Target, an mRNA interferase from Bacteroidota: MVKQYDVYWVDLNPTIGAEMQKIRPCVIVSPKELNIHLDTVIIIPITSAIHGYPYRVGCQLMDRDGEIATDQIRTIDKRRLKSRIATLTTDEIAKLQDILHQMFCE
Starting binder, a nanobody: QVQLVESGGGLVQAEGSLRLSCLVSGDVPSFYVIGWYRQAPGKQREFVARIYDNGNIEYADSVRGRFTISKDNSKKTLYLQMGSLQPEDTAVYYCRLQVFDSYWGQGTQVTVSS

Predicted starting complex, target first:
């Protein structure tokens, strides 16, 4: 089962033959109720390019600093999920929830 | 820092076999994706095969059924067993380890003669 706030390797390439190089870590942000019933999930990519843009959230992943790029939130087909990496920490989840609330509800 | 060193390339006749090795050393992260890419003269580097940390394996369509990727964690070595080689498999083969950033080896030449 795909769980909210798990981080996966995700294939973000278009379905065009030879483009294989855009595998990226992404956090699942869609809630359990959608994840159970839909063939899609909502994800946010995580990047190592730390710019500190507004609404981006810092995290620790694979022994590296990362930045959750909330401005790049998107829906993808579950078949693009390749392998689970980790789950965000409680502190990272709280920060992300606060930022998503600010972005969409205020 | 992560270092990758490929070996095992060479000249082989069509329908032949080769086994490539990639030795991984340095400060290797606890979680990563590792695989093989290749670049023929005048062409873009293309994906060949990869292993995710959960053991899942992906192959490019052009090599599925002929190549086998594997790793030996005790030896810190990634392998590519290449069978039924054809002239179009001629390329420099690169090992890639991906965290956020990618680490690449220097490559090993594979030449398949007709």
């Amino acid at each position: 089962m795909v769980k909210q706030y798990d981080v996966y390797w995700v294939d973000l390439n278009p379905t065009i033959g030879a483009e294989m190089q855009k595998i990226r870590p992404c956090v699942i942000v869609s809630p359990k109720e959608l994840n159970i019933h839909l063939d899609t999930v909502i994800i946010i990519p995580i990047t190592s390019a730390i710019h500190g843009y507004p609404y981006r959230v810092g995290c620790q992943l694979m022994d590296r600093d990362g930045e959750i790029a909330t401005d790049q939130i998107r829906t993808i087909d579950k078949r693009r999920l390749k392998s689970r990496i980790a789950t965000l920490t409680t502190d990272e989840i709280a920060k992300l929830q606060d930022i998503l609330h600010q972005m969409f509800c205020e | 820092q992560v270092q990758l060193v490929e070996s095992g390339g060479g000249l082989v006749q069509a329908e032949g076999s080769l086994r490539l090795s990639c030795l991984v050393s340095g400060d290797v992260p606890s979680f990563y994706v590792i695989g093989w890419y290749r670049q023929a003269p005048g062409k873009q580097r293309e994906f060949v095969a990869r292993i995710y940390d959960n053991g899942n394996i992906e192959y490019a369509d052009s090599v599925r059924g002929r190549f086998t990727i594997s790793k030996d964690n005790s030896k810190k070595t990634l392998y590519l067993q290449m069978g039924s080689l054809q002239p179009e498999d001629t390329a420099v083969y690169y090992c890639r380890l991906q965290v956020f950033d990618s680490y690449w080896g220097q490559g090993t030449q594979v030449t398949v003669s007709s």

Enzymes of this kind cut messenger RNA. Residues of both chains are numbered sequentially along the sequences shown. Both the structures and the effects described here were calculated; none was measured at the bench.

The site on the target mixes greasy and charged surface. Its strands offer Trp9, Ile23, Pro25, Ile46, Thr47, Leu61, Arg64, Gly66 and Ile85, and its loops add Ser48, Met62, Lys82 and Ser83. The nanobody meets it with all three binding loops. In CDR3, Phe100 lies against a broad patch running from Pro25 to Gly66. In CDR2, Tyr52 covers Trp9, Lys82 and Ser83, while Glu58 forms a salt bridge with Lys82. In CDR1, Phe31 rests on Met62 and Ile85, and Val33 on Trp9. This design is the first baseline; each variant is compared with the baseline of its moment.

## Variant 1: p.Ser30Met and p.Phe100Asn

What happens when a small polar residue turns greasy and a large aromatic one turns polar? Ser30 in CDR1 hydrogen-bonds to the target's Asp63 through both backbone and side chain. Phe100 in CDR3 packs on eight target residues, among them Pro25, Leu61, Met62 and Arg64.

The pair is predicted to be harmful, and the baseline stays. Met30 hardly meets Asp63, and Asn100 keeps only Thr47 and Ser48, with a hydrogen bond to the backbone of Thr47. The likely reason is that small, polar Asn cannot cover the greasy patch, though the two changes are not separated.

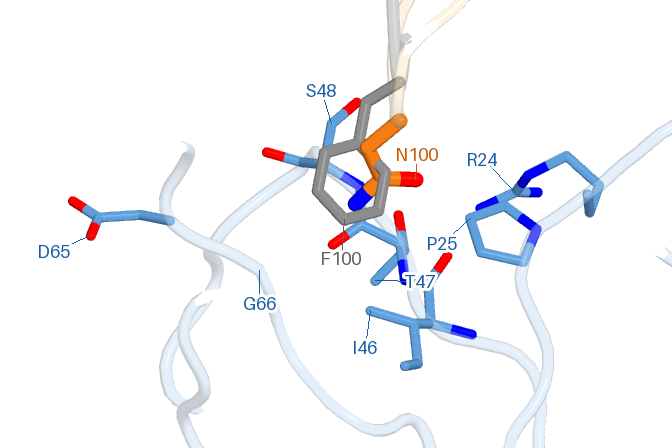
Close-up of p.Phe100Asn, with the old side chain gray, the new one orange and target residues including Pro25, Ile46, Thr47 and Ser48 blue. Only one of the repeated predictions is pictured each time, with dashes for its possible hydrogen bonds; a bond that most other predictions lack is treated as absent in the text.

## Variant 2: p.Pro29Met and p.Arg50Lys

Can CDR1 take a longer, flexible side chain while CDR2 swaps one positive charge for another? Pro29 packs on the target's Arg64, and Arg50 lies against its Ile23.

Together the changes are predicted to be strongly deleterious; the baseline is kept. The model finds no placement it can trust, so no new contacts can be read. Nothing in the old contacts explains so large a drop, or says which change causes it.

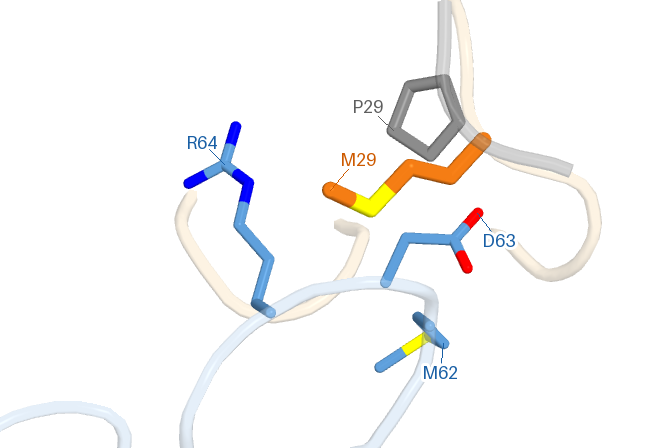
Close-up of p.Pro29Met beside the target's Met62, Asp63 and Arg64.

## Variant 3: p.Ser30Pro and p.Asn54Leu

What if two hydrogen-bonding residues become nonpolar? Ser30 bonds to the target's Asp63, and Asn54 in CDR2 bonds to its Ser83.

This variant is predicted to be deleterious, so the baseline does not move. Its binding position is uncertain, and new contacts cannot be described. A plausible cause is lost hydrogen bonding, since neither Pro nor Leu has a polar side chain, but the share of each change is unknown.

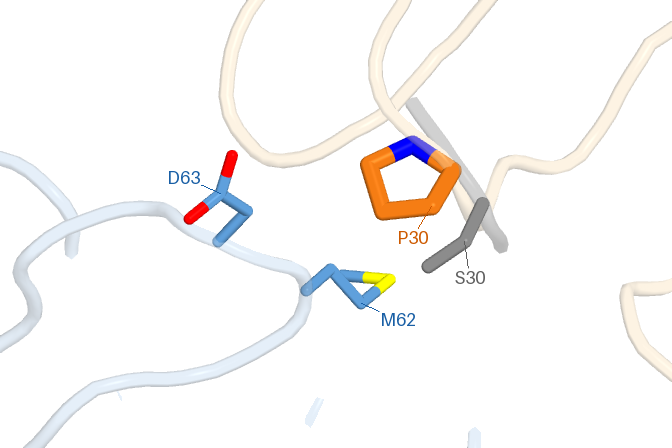
Close-up of p.Ser30Pro beside the target's Met62 and Asp63.

## Variant 4: p.Phe31Leu and p.Phe100Arg

Could Phe100 give way to a long, charged side chain while Phe31 is trimmed to Leu? Phe31 packs on the target's Met62 and Ile85; Phe100 covers the patch from Pro25 to Gly66.

The prediction is strongly harmful, and the baseline holds. No dependable pose emerges. Placing a positive charge on a largely greasy patch that also contains Arg64 may be the problem, although Phe31 changes too.

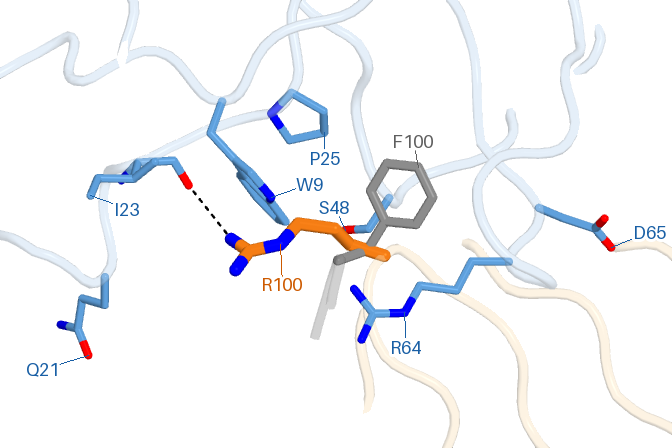
Close-up of p.Phe100Arg with target residues including Trp9, Pro25, Ser48 and Arg64.

## Variant 5: p.Asn54Asp and p.Gln98Leu

Does it matter if CDR2 gains a negative charge and CDR3 loses a polar group? Asn54 hydrogen-bonds to the target's Ser83. Gln98 packs on Trp9, and its side chain bonds to the backbone of Ile23.

The pair is predicted to be neutral, and the baseline remains. Asp54 still bonds to Ser83 and now packs on it too. Leu98 gives up its hydrogen bond but rests on both Trp9 and Ile23, so greasy contact may make up for the lost polar one.

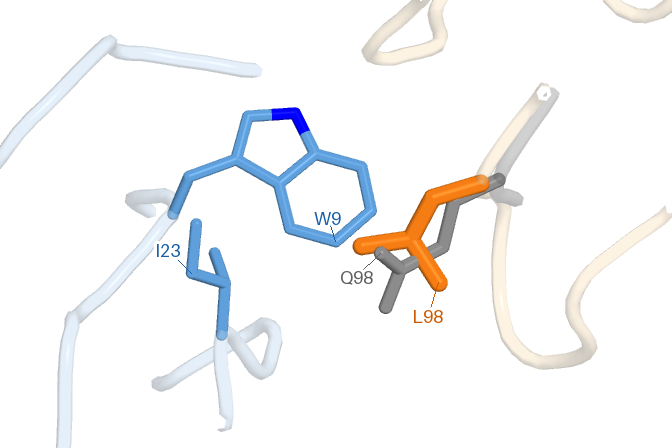
Close-up of p.Gln98Leu against the target's Trp9 and Ile23.

## Variant 6: p.Phe31Leu and p.Arg50Thr

Can two large side chains be shortened at once? Phe31 packs on the target's Met62 and Ile85, and Arg50 on its Ile23.

The changes are predicted to be harmless but no improvement, so they are not carried forward. Leu31 keeps Met62 and loses Ile85. Thr50 hydrogen-bonds to Gln21, as does the binder's Tyr37, while Ser30 loses its backbone bond to Asp63. Gains near Gln21 may offset the losses in CDR1.

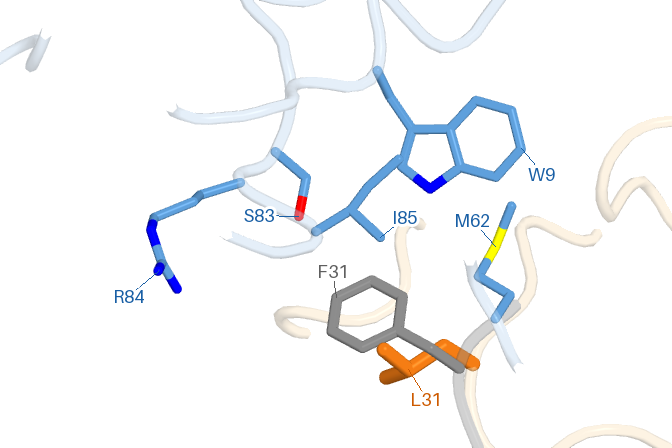
Close-up of p.Phe31Leu with target residues including Trp9, Met62 and Ile85.

## Variant 7: p.Tyr52Asp and p.Phe100Ser

What if two aromatic residues in different loops become small or charged? Tyr52 packs on the target's Trp9, Lys82 and Ser83, and Phe100 on its eight-residue patch.

The effect is predicted to be strongly deleterious, and the baseline is unchanged. The computed complex is too uncertain to yield contacts. Losing two broad aromatic surfaces together is a reasonable explanation, with no way to divide the blame.

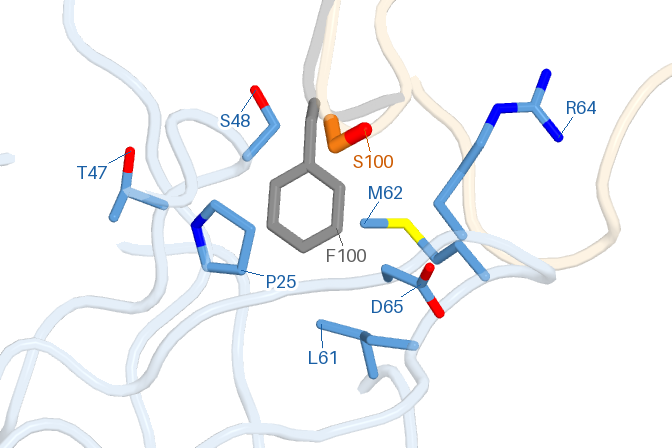
Close-up of p.Phe100Ser, laid onto the earlier design's pose, near target residues including Pro25, Leu61, Met62 and Arg64.

## Variant 8: p.Phe31Met and p.Tyr103Asp

Is an aromatic ring needed at position 31, and does Tyr103 in CDR3 matter? Phe31 packs on the target's Met62 and Ile85, while Tyr103 only grazes Arg64.

The variant is predicted to be neutral; the baseline stays. Met31 holds both of the old contacts, and Asp103 makes no lasting one. Met is greasy and long enough to stand in for Phe here, and Tyr103 had little contact to lose.

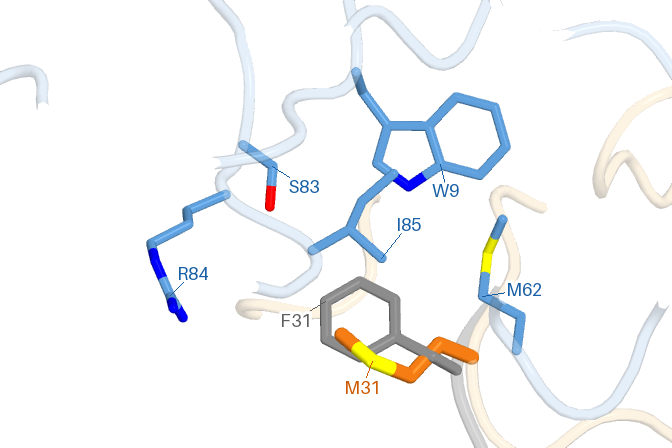
Close-up of p.Phe31Met with target residues including Trp9, Met62 and Ile85.

## Variant 9: p.Pro29Arg and p.Asn56Leu

What does a positive charge in CDR1 do alongside a greasy residue in CDR2? Pro29 packs on the target's Arg64, and Asn56 makes only slight contact with Lys82.

The pair is predicted to be beneficial, and both changes enter the new baseline. Arg29 forms a salt bridge with Asp63, replacing Ser30's hydrogen bonds there, and Leu56 packs on Lys82. Asn54 now bonds to the backbone of Lys82 instead of to Ser83. Opposite charges at Asp63 and fuller cover of Lys82 may both help, but neither is tested alone.

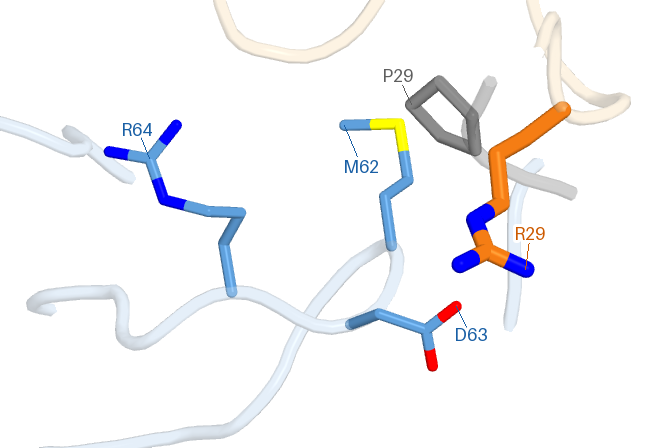
Close-up of p.Pro29Arg beside the target's Met62, Asp63 and Arg64.

## Variant 10: p.Phe31Arg and p.Val33Phe

Can position 31 carry a charge while position 33 gains a ring? In this baseline, Phe31 packs on the target's Ile85 and its backbone bonds to Trp9. Val33 packs on Trp9.

The changes are predicted to be helpful together, and both are carried forward. Arg31 stays on Ile85 and bonds to the backbone of Arg84, despite sitting near that residue's like charge. Phe33 reaches Ile23 as well as Trp9. The salt bridge from Arg29 to Asp63 disappears, as does Gln98's bond to Ile23. Larger greasy contact from Phe33 is one likely gain.

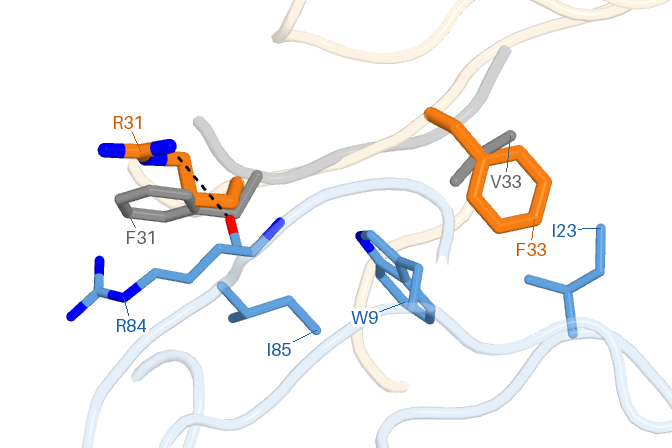
Close-up of p.Phe31Arg and p.Val33Phe with the target's Trp9, Ile23, Arg84 and Ile85.

## Variant 11: p.Tyr32Arg and p.Phe33Tyr

Will CDR1 accept another positive charge, plus a hydroxyl on the new ring? Tyr32 has little contact with the target's Trp9, whereas Phe33 packs on Trp9 and Ile23.

This is predicted to be strongly harmful, and the baseline is retained. The model cannot place the variant reliably. Tyr33 adds polarity beside greasy residues and Arg32 adds charge, but the contacts do not show which is at fault.

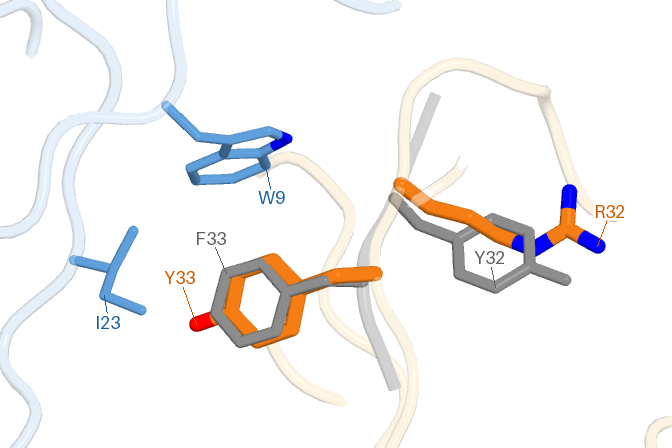
Close-up of p.Tyr32Arg and p.Phe33Tyr near the target's Trp9 and Ile23.

## Variant 12: p.Phe100Tyr

Does Phe100 tolerate a hydroxyl if the ring is kept? It still packs on the target's patch from Pro25 to Gly66.

On its own, the change is predicted to be neutral, and Phe stays in the baseline. Tyr100 keeps Ser48, Leu61, Met62 and Arg64, loses the other four, and gains a hydrogen bond to the backbone of Asp65. That bond may pay for the lost packing.

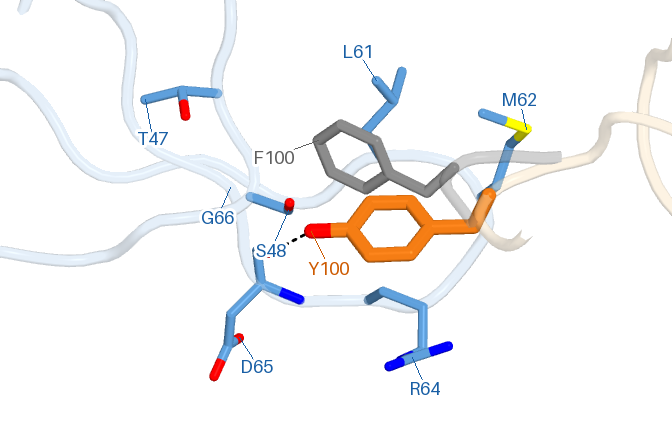
Close-up of p.Phe100Tyr with target residues including Ser48, Leu61, Met62 and Asp65.

## Variant 13: p.Glu58Pro

How much rests on the acid at the edge of CDR2? Glu58 packs on the target's Lys82 and pairs with its charge.

Removing it is predicted to be deleterious, so the baseline keeps Glu58. Pro58 has no stable contact with the target. As this is the only change, loss of the salt bridge is the likely reason.

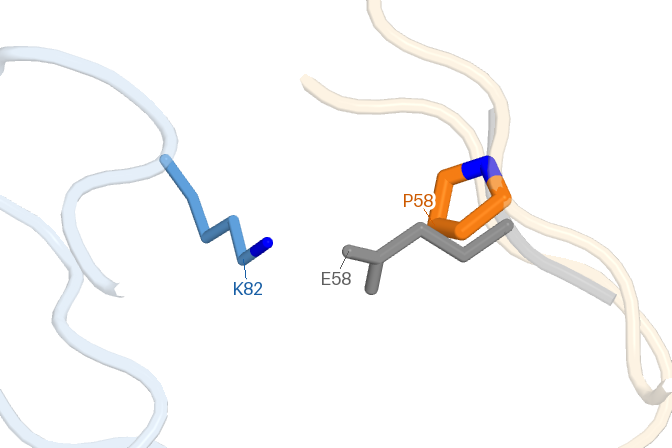
Close-up of p.Glu58Pro beside the target's Lys82.

## Variant 14: p.Asn54Asp

What does a negative charge at position 54 do by itself? Asn54 bonds to the backbone of the target's Lys82 and packs on Ser83.

The change is predicted to be beneficial and joins the baseline. Asp54 hydrogen-bonds to Ser83 and drops the bond to Lys82, while the binder's Gln44 now packs on Ala18. A negative charge in a neighborhood containing Lys82 may be favorable, even without a direct salt bridge.

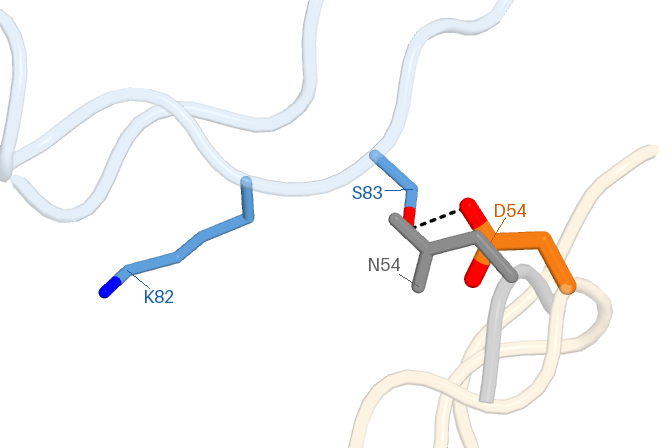
Close-up of p.Asn54Asp beside the target's Lys82 and Ser83.

## Variant 15: p.Asp54Glu and p.Glu58Thr

Can the acid at 54 grow longer while the one at 58 becomes neutral? Asp54 bonds to the target's Ser83, and Glu58 pairs with Lys82.

The prediction is harmful, and the baseline stands. Glu54 keeps its bond to Ser83 and packs on it, but Thr58 makes no lasting contact, and Arg50 loses a hydrogen bond to Gln21. The missing salt bridge at 58 is a likely contributor; the effect of Glu54 alone is unknown.

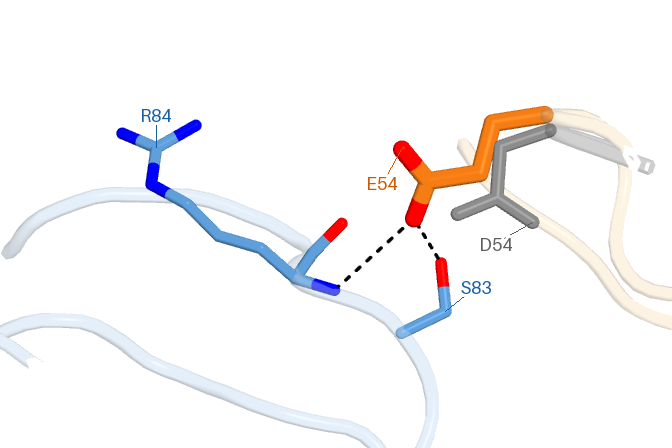
Close-up of p.Asp54Glu near the target's Ser83 and Arg84.

## Variant 16: p.Gln98Leu and p.Phe100Leu

Is greasiness enough in CDR3, without an aromatic ring? Gln98 packs on the target's Trp9, and Phe100 on its eight-residue patch.

The pair is predicted to be strongly deleterious and is not adopted. Leu98 still rests on Trp9, but Leu100 keeps only Pro25, Ser48, Met62 and Arg64. The smaller side chain at 100 probably covers too little, though a contribution from Leu98 cannot be excluded.

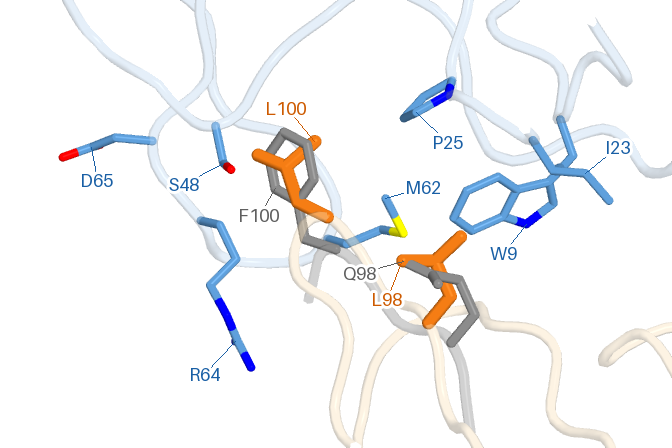
Close-up of p.Gln98Leu and p.Phe100Leu with target residues including Trp9, Pro25, Met62 and Arg64.

## Variant 17: p.Asp54Tyr

Could a large aromatic side chain replace the small acid at 54? Asp54 hydrogen-bonds to the target's Ser83.

The change is predicted to be strongly harmful, and Asp54 remains in the baseline. Tyr54 finds no steady partner, and the framework residues Tyr37, Gln44 and Arg45 lose contacts with Met20 or Ala18. Tyr's bulk and lack of negative charge both suit this spot poorly, it seems.

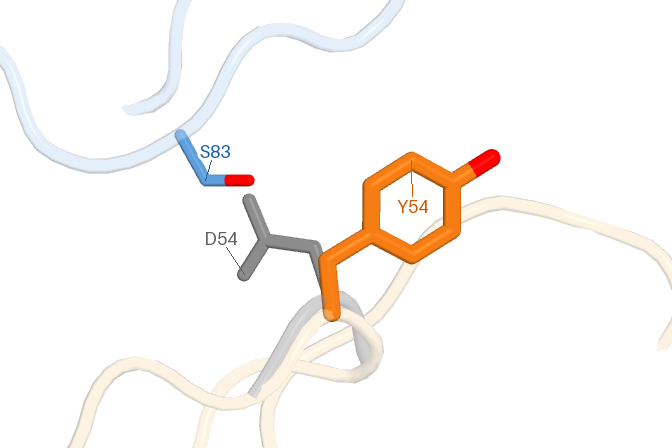
Close-up of p.Asp54Tyr near the target's Ser83.

## Variant 18: p.Tyr52Met and p.Val99Met

Can flexible Met replace the ring at 52 and extend the side chain at 99? Tyr52 packs on the target's Trp9, Lys82 and Ser83; Val99 makes only faint contact with Trp9 and Met62.

Together they are predicted to be strongly deleterious, leaving the baseline as it was. Met52 loses Ser83, and Met99 gains nothing. Asp53 bonds to Trp9 and Ser83, but Asp54 loses its bond to Ser83, Leu56 leaves Lys82, and Arg31 loses its bond to Arg84. Losing the ring at 52 may unsettle this area, but the pair does not prove it.

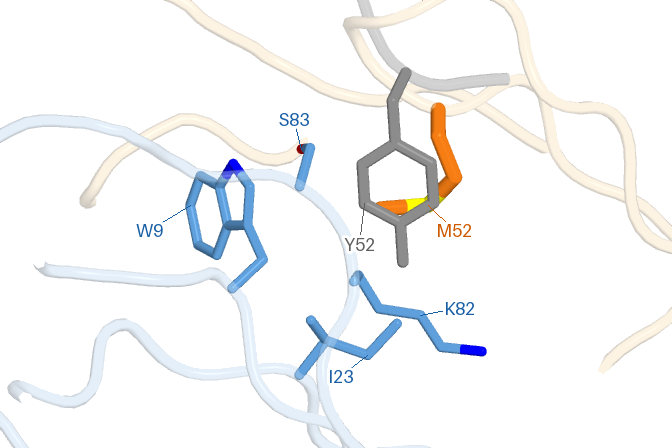
Close-up of p.Tyr52Met with the target's Trp9, Ile23, Lys82 and Ser83.

## The overall best

The best design is the baseline set by p.Asn54Asp, which also carries p.Pro29Arg, p.Phe31Arg, p.Val33Phe and p.Asn56Leu. It is predicted to be much better than the start.

Final binder: QVQLVESGGGLVQAEGSLRLSCLVSGDVRSRYFIGWYRQAPGKQREFVARIYDDGLIEYADSVRGRFTISKDNSKKTLYLQMGSLQPEDTAVYYCRLQVFDSYWGQGTQVTVSS

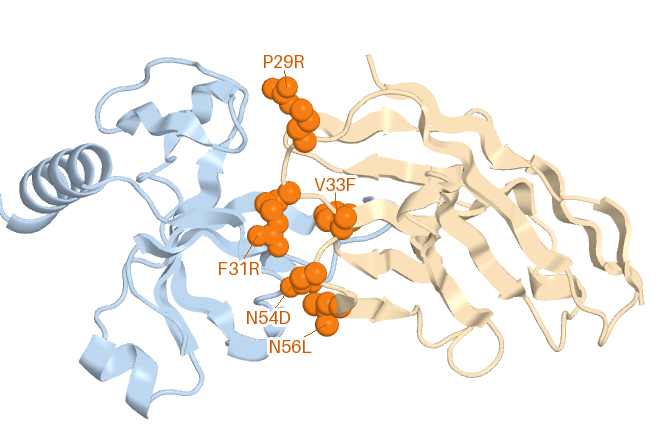
The whole final complex, with the target pale blue, the binder pale orange and the side chains that differ from the start shown as orange spheres.

## What this target wants from a binder

The predictions favor a large aromatic residue at 100, against the target's patch from Pro25 to Gly66. Phe and Tyr score alike; Asn, Arg, Ser and Leu all appear in harmful pairs. Tyr52 also looks worth keeping over Trp9, Lys82 and Ser83, though Asp and Met there were never tested alone.

Around Lys82 and Ser83, the predictions favor acids: Glu58 for its salt bridge, and Asp54 for its bond to Ser83. Avoid Pro at 58 and Tyr at 54. Leu56 adds packing on Lys82, but its benefit is not separated from that of Arg29.

In CDR1, Phe33 suits Trp9 and Ile23, and Arg31 can combine packing on Ile85 with a bond to Arg84; their gain is shared. Position 31 also accepts Leu or Met in neutral pairs. Arg29 arrives in a helpful pair, but its salt bridge does not last into the final design, so its value is unsure. Position 98 remains open, because Leu appears in both a neutral and a harmful pair.